# Designing a minibinder for 5-carboxymethyl-2-hydroxymuconate isomerase

The target is 5-carboxymethyl-2-hydroxymuconate isomerase from Acinetobacter.

Target sequence: MPHLVIGYSRNIHNLSQEKLLKHVNHQLIATGLFQAKDLKSRIHKDEVFVIGDNDDTQGYIHAQLSVLSGRTEEQKQQLSQILLQALLSFKDYEAYTLSVQVCAEILEMPQNQYAKQSIQY

Starting binder: SEEEKAALHFIAKIAKFGFKYLRDLVESGGLSNEELDKVEAVLRTFFAYLDKELDGFIKNSDDPSVREIAEILREQFQAHLNSILAKIAANPH

The predicted pose of the binder on its target:
């Protein structure tokens, strides 16, 4: 752990998925709060989505960062802001006239409920 | 061409300002039914102008990426039209 999941609405066009993941990973690693080798990140394009009462003038980019328990509430709040700024600073996509909601959240996993083992092949 | 793409981005910028202005007028809550009718007429005229410009790019451009941008903008402009029309219909009168 940590794990990063990014989802975005399909009406955001030409988004460079790998570039966004690298951009966000770089900024998360720069915090010094994680070992770089442990950060695993993935992204999905949401083909079916609804905003409000079917408001097609909006889109979203949403990131969830899962971290192990033991961090303070202030540290988690700081991480949510860092994640939000990482998303906001990424511009390699086309939204044209959309209003895009950019959202970041921190999810906490209890340390004794997360299992991991590396396999060397 | 890059010139065509620049023109489409300019059209998108104009559309963004125009739809925002008309939406803000409707959402102000201070317009009479007669004034809302005039706003709707302006909105529909503005949309028709924008749609005609996009149709020109869709039909006449040899650049597939230009046609794709124009199609995306057409869809978005339709969404703005529909959203503002719904707000007009929902206004108290």
């Amino acid at each position: 752990m940590p794990h990063l999941v990014i989802g975005y609405s399909r009406n955001i066009h030409n988004l460079s998925q790998e570039k966004l993941l690298k951009h966000v990973n770089h900024q998360l690693i720069a915090t010094g709060l994680f070992q770089a080798k442990d950060l695993k990140s993935r992204i999905h394009k949401d083909e079916v989505f609804v905003i409000g009462d079917n408001d097609d003038t909006q889109g979203y980019i949403h990131a969830q960062l899962s971290v192990l328990s033991g961090r303070t509430e202030e540290q988690k709040q700081q991480l949510s802001q860092i994640l939000l700024q990482a998303l906001l600073s990424f511009k390699d996509y086309e939204a044209y006239t959309l209003s895009v909601q950019v959202c970041a959240e921190i999810l906490e996993m209890p340390q004794n409920q997360y299992a991991k083992q590396s396999i060397q092949y | 061409s890059e010139e065509e793409k620049a023109a489409l981005h300019f059209i998108a910028k104009i559309a963004k300002f125009g739809f925002k202005y008309l939406r803000d007028l409707v959402e102000s809550g201070g317009l009479s039914n007669e004034e809302l009718d005039k706003v709707e007429a302006v909105l529909r005229t503005f949309f028709a102008y924008l749609d005609k410009e996009l149709d020109g790019f869709i039909k006449n451009s040899d650049d597939p990426s230009v046609r794709e941008i124009a199609e995306i903008l057409r869809e978005q402009f339709q969404a703005h039209l529909n959203s503002i029309l719904a707000k007009i219909a929902a206004n108290p009168h």

All structures and binding effects here are computed, not measured, and may be mistaken.

## Helix 1 and the edges of the interface

Step 1. What does K20N do in the binder's first helix?

Result: The variant ranks higher and becomes the parent, the design on which further substitutions are made. Neither lysine nor asparagine holds a steady contact with the target, so the contacts leave the gain unexplained.

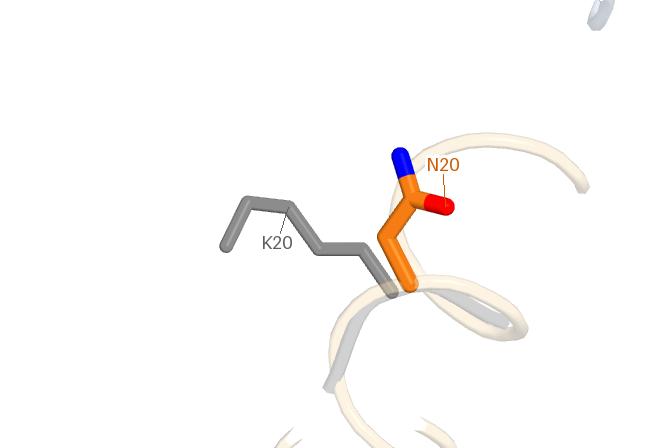
K20N, with no target residue near enough to draw; close-ups show old side chains in gray, new ones in orange and target residues in blue. In every panel, a dashed line is a polar contact in that particular model; some don't hold up in repeat predictions, and the text doesn't count them.

Step 2. How do H9P and A12T in helix 1 fare with D62E in a loop?

Result: Predicted binding is reduced, and the parent stays. Binder H9 rests against target Y96, a contact that proline loses. Position 12 only grazes target T97 in either form, and position 62 has no lasting target contact.

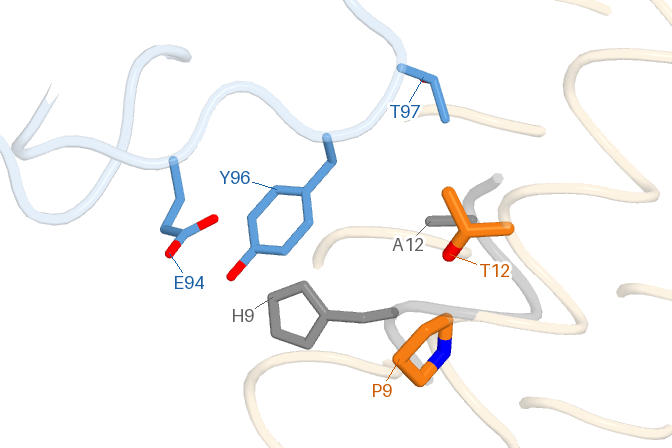
H9P and A12T beside target E94, Y96 and T97.

Step 3. What follows from D24S, I58L and S83N, one in each helix?

Result: The combination ranks higher, and all three carry forward. In helix 3, S83 merely brushes target T57, whereas the longer asparagine packs against it. Positions 24 and 58 have no steady target contact before or after. The added packing may help, but no substitution can be credited alone.

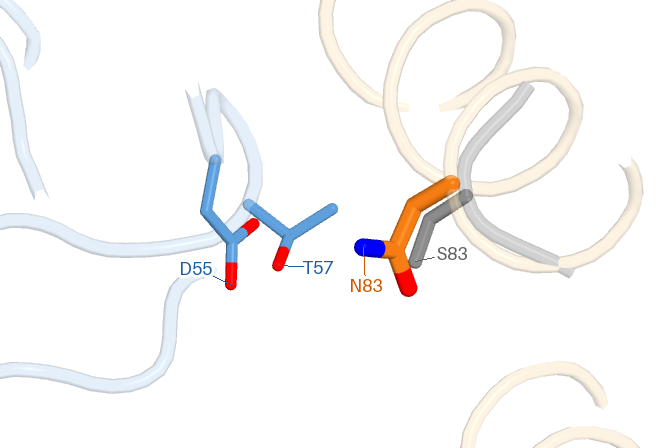
S83N with target D55 and T57.

## Helix 3 and the target loops

Step 4. What happens with K16H in helix 1 plus I69L and H80R in helix 3?

Result: The set is predicted to be very damaging and is dropped. Binder H80 hydrogen-bonds to both the backbone and the side chain of target T97, while arginine keeps only the backbone bond. Position 16 goes from packing on T97 to skimming target Y96, T97 and L98, and L69 still meets Y96. Binder Q76 gains packing on Y96 but loses its bond to the backbone of target A95. The loosened hydrogen bonding is a plausible cause.

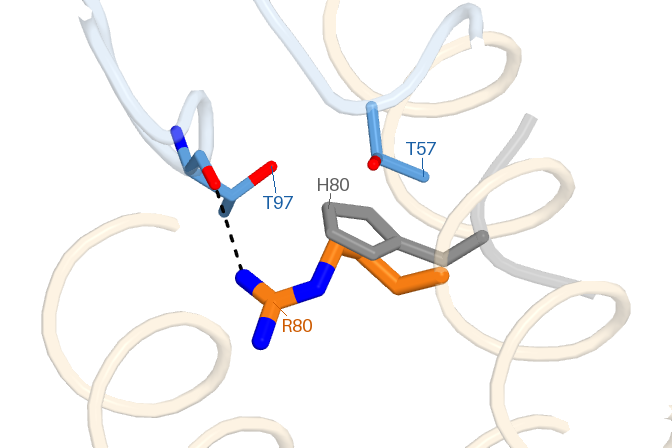
H80R with target T57 and T97.

Step 5. How does the binder respond to I69T, L73F and N83S?

Result: It ranks far lower, so the parent is kept. Positions 69 and 73 still touch target Y96, but serine only brushes target D55 and T57. In helix 1, H9 loses its contact with Y96 and K16 its contact with target T97, suggesting that changes in helix 3 can disturb the neighbouring helix.

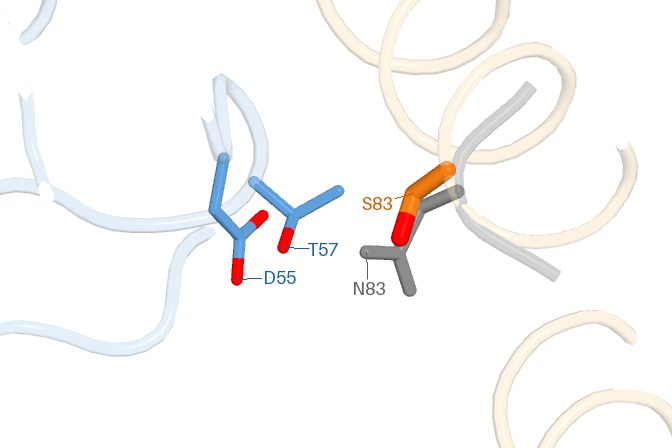
N83S with target D55 and T57.

Step 6. What is the effect of L73M, Q76F and A79V?

Result: Predicted binding is greatly reduced, and none is retained. The variant cannot be placed reliably on the target. In the parent, L73 meets target Y96, A79 meets target D56, and Q76 hydrogen-bonds to target A95 and T97. Phenylalanine cannot supply those bonds, making Q76F a likely contributor.

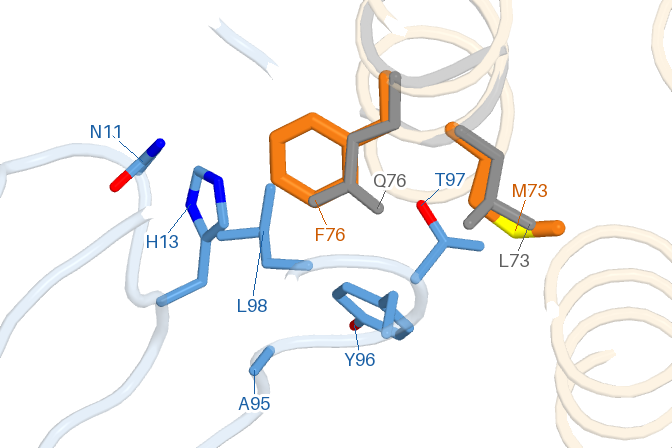
Q76F and L73M, laid onto the parent's pose, near target H13 and A95 to L98.

Step 7. What comes of combining I69P, I72N and L73M?

Result: This variant ranks far lower and is set aside. All three positions still pack on target Y96, and N72 keeps its contact with target H13 while adding a hydrogen bond to it. Binder Q76 also gains contact with Y96, but H9 loses it. Proline may distort helix 3, and asparagine offers less nonpolar surface than isoleucine. An extra hydrogen bond does not guarantee a better design.

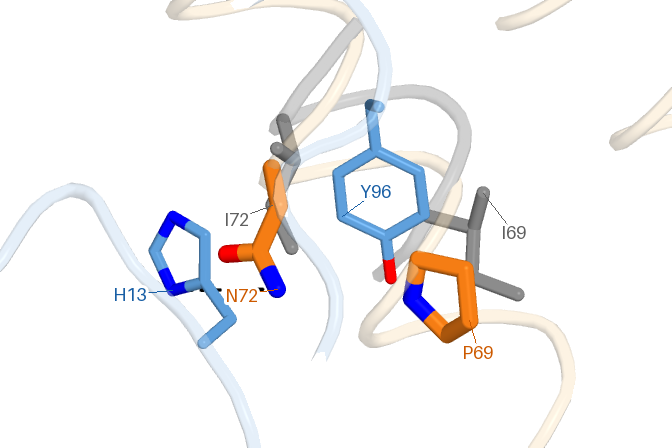
I72N and I69P with target H13 and Y96.

Step 8. What if H80N is paired with the reversions N20K and S24D?

Result: Predicted binding falls sharply, and the parent stands. N80 still hydrogen-bonds to the side chain of target T97, but loses the backbone bond and the packing on target T57 and T97. Asparagine may be too small to stand in for the histidine ring. Positions 20 and 24 remain off the interface, though undoing step 1 could also contribute.

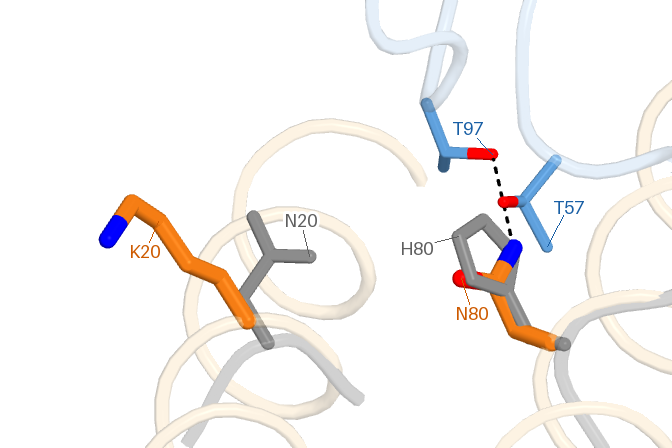
H80N and N20K, with target T57 and T97.

## The binder residues around target Y96

Step 9. How does L73F fare by itself?

Result: It is predicted to be damaging and is not adopted. Phenylalanine packs on target Y96 as leucine does, but binder I69 loses its own contact there. The bulkier ring may crowd the cluster. The drop is smaller than in step 5, so the other substitutions there probably added to the loss.

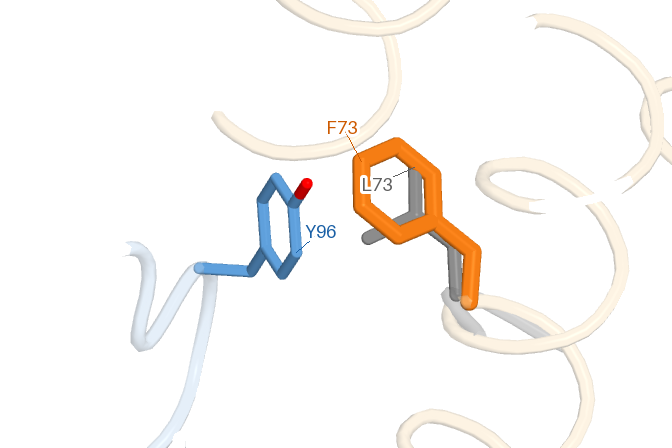
L73F with target Y96.

Step 10. And H9P by itself?

Result: The variant ranks lower, so H9 stays. As in step 2, the contact with target Y96 disappears. Proline lacks both the aromatic ring and the backbone NH that supports a helix, and either could matter. This substitution may account for the loss in step 2.

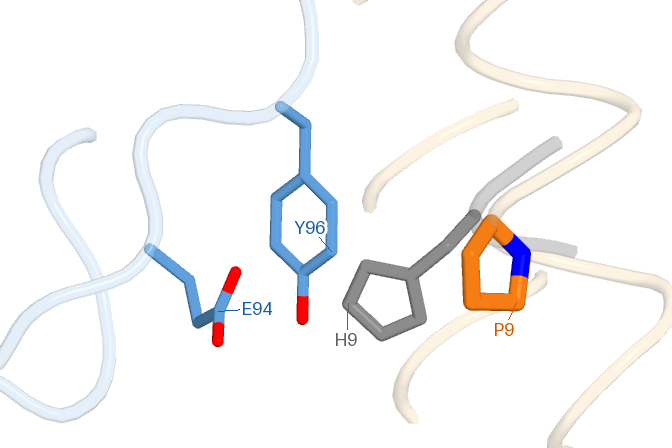
H9P with target E94 and Y96.

## The side chains facing target T97 and D56

Step 11. What do A15L, K16R and H80V do together?

Result: They are predicted to be highly damaging and are discarded. No dependable bound arrangement emerges. In the parent, A15 has no steady target contact, K16 packs on target T97, and H80 bonds to it. Valine's side chain cannot hydrogen-bond, a possible cause that this combination does not isolate.

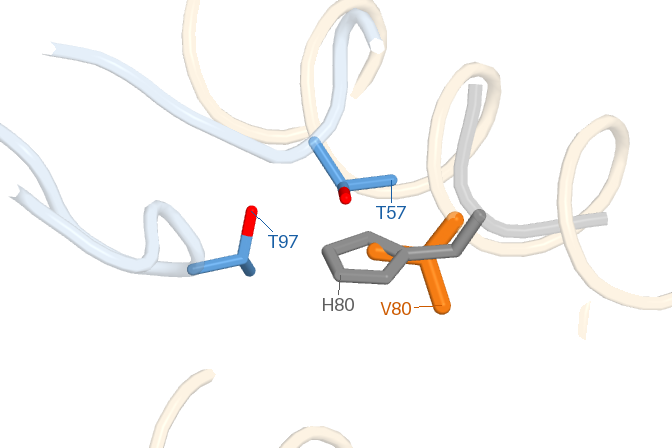
H80V with target T57 and T97.

Step 12. What does Q76M do alone?

Result: Predicted binding is strongly reduced, and Q76 is kept. Methionine retains the packing on target L98 and adds some on target Y96. However, it loses the hydrogen bonds to the backbone of target A95 and T97 and to the T97 side chain. Since the two residues are similar in length, the glutamine amide appears to be what counts.

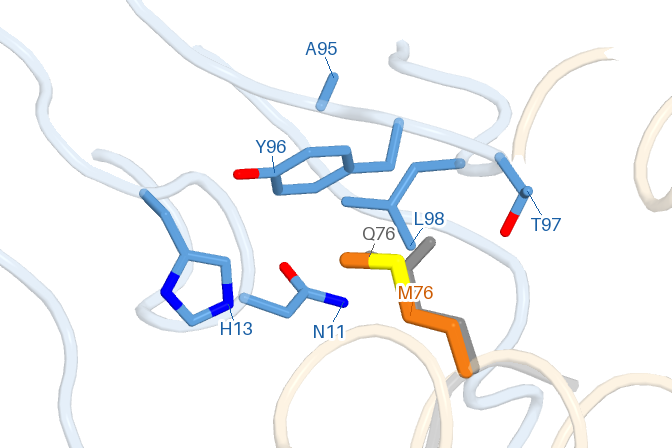
Q76M near target H13 and A95 to L98.

Step 13. What is the effect of A79F in helix 3?

Result: It is predicted to be advantageous and joins the parent. Both alanine and phenylalanine pack on target D56. No new partner appears, but the ring may cover more of this loop than a methyl group can. Even a charged target residue can offer a surface for packing.

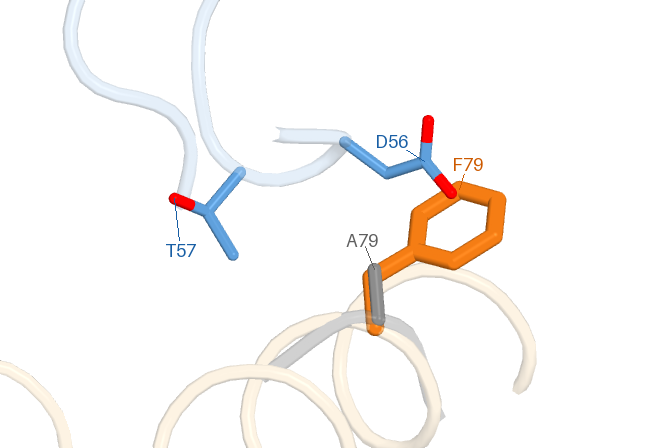
A79F with target D56 and T57.

## Helix 2

Step 14. Does F47H make a difference?

Result: Predicted binding is essentially unchanged, and the parent keeps F47. Neither ring makes a lasting contact with the target, which fits the substitution being tolerated.

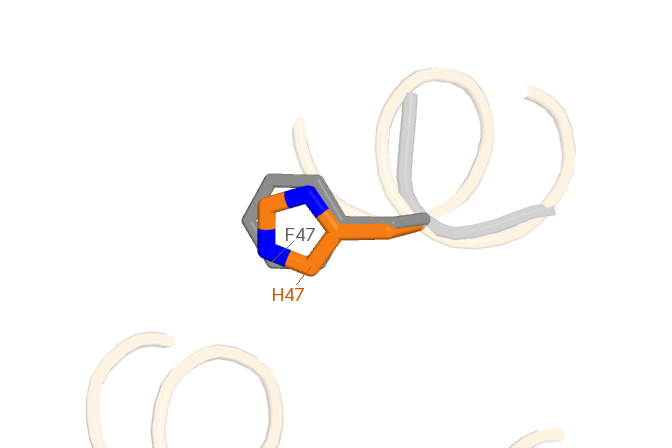
F47H, with no target residue close enough to draw.

## Across the binding face

Step 15. How does H80T fare alone?

Result: It ranks far lower and is dropped. The model finds no trustworthy placement on the target. Threonine can hydrogen-bond, but is probably too short to reproduce histidine's packing on target T57 and its bonds to target T97. With nothing else changed, this step ties the loss to position 80.

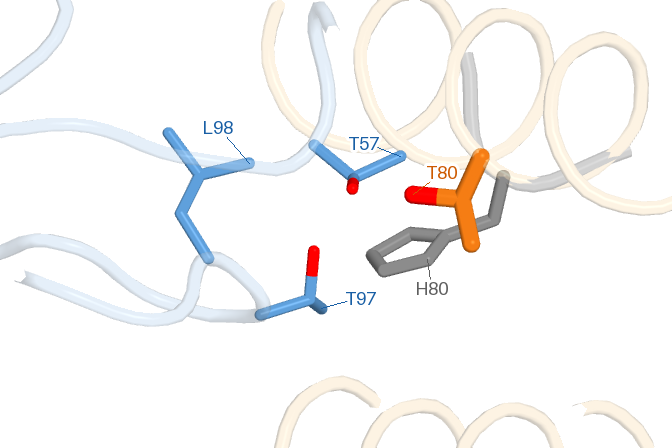
H80T, laid onto the parent's pose, with target T57, T97 and L98.

Step 16. What happens with H9E, K16L and N83Y?

Result: Predicted binding is much reduced, leaving the parent in place. E9 loses the contact with target Y96, L16 still packs on target T97, and Y83 reaches target D55 as well as T57. The loss at position 9 echoes step 10, but the three effects cannot be separated.

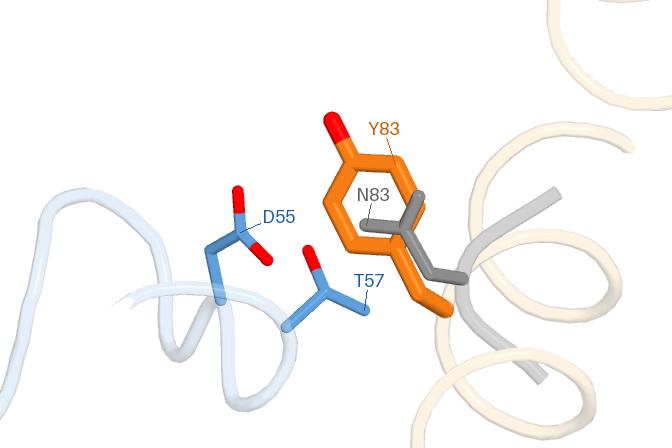
N83Y with target D55 and T57.

Step 17. What does I72H do in helix 3?

Result: It is predicted to be severely damaging and is not kept. The variant's position on the target is uncertain. Binder I72 packs against both target H13 and Y96, and a flat, more polar ring probably fills that space poorly. Step 7, with asparagine here, is consistent with a preference for a nonpolar side chain.

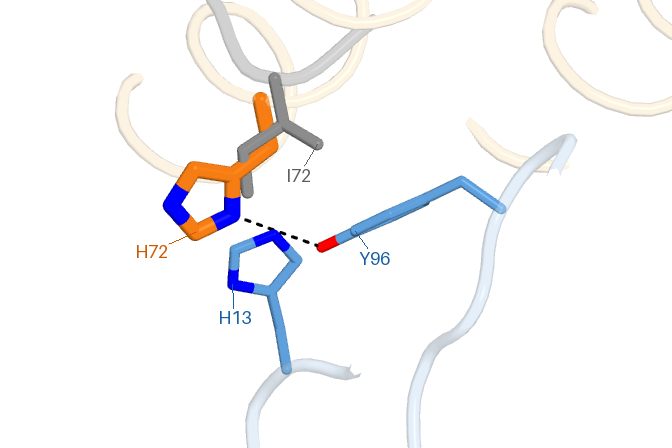
I72H with target H13 and Y96.

## What the target wants

The best design comes from step 13 and carries K20N, D24S, I58L, A79F and S83N. It ranks far higher than the start, and its interface is predicted with confidence.

Final binder: SEEEKAALHFIAKIAKFGFNYLRSLVESGGLSNEELDKVEAVLRTFFAYLDKELDGFLKNSDDPSVREIAEILREQFQFHLNNILAKIAANPH

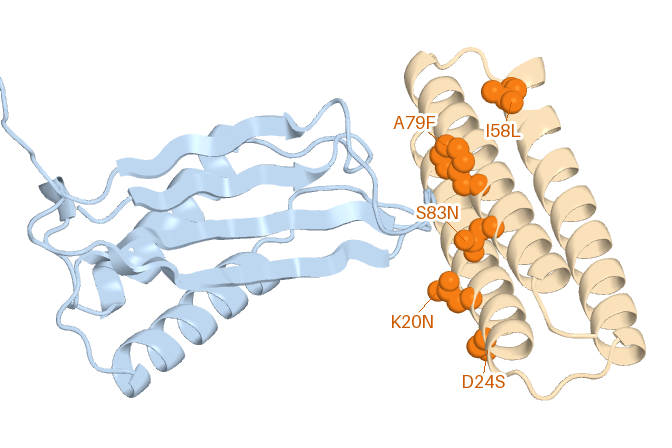
The final complex, with the target in pale blue, the binder in pale orange and side chains that differ from the start as orange spheres.

The predictions favor a polar centre on helix 3. Binder Q76 bonds to target A95 and T97, while H80 bonds to T97 and packs on target T57. Binder K16 and F77 also pack on T97, although neither is tested alone.

Around target Y96, they favor aliphatic side chains at binder positions 69, 72 and 73, together with H9. I72 also meets target H13, and the evidence for I69 comes only from combinations. Beside target D56, phenylalanine at binder position 79 is preferred to alanine. N83 against target T57 belongs to a favorable set, and N20 helps without a steady target contact.

The predictions argue against nonpolar residues at binder position 76, replacing H80, polar residues at 72, phenylalanine at 73 and proline at 9. They favor preserving the hydrogen bonds and the fit around target Y96 while adding bulk beside target D56.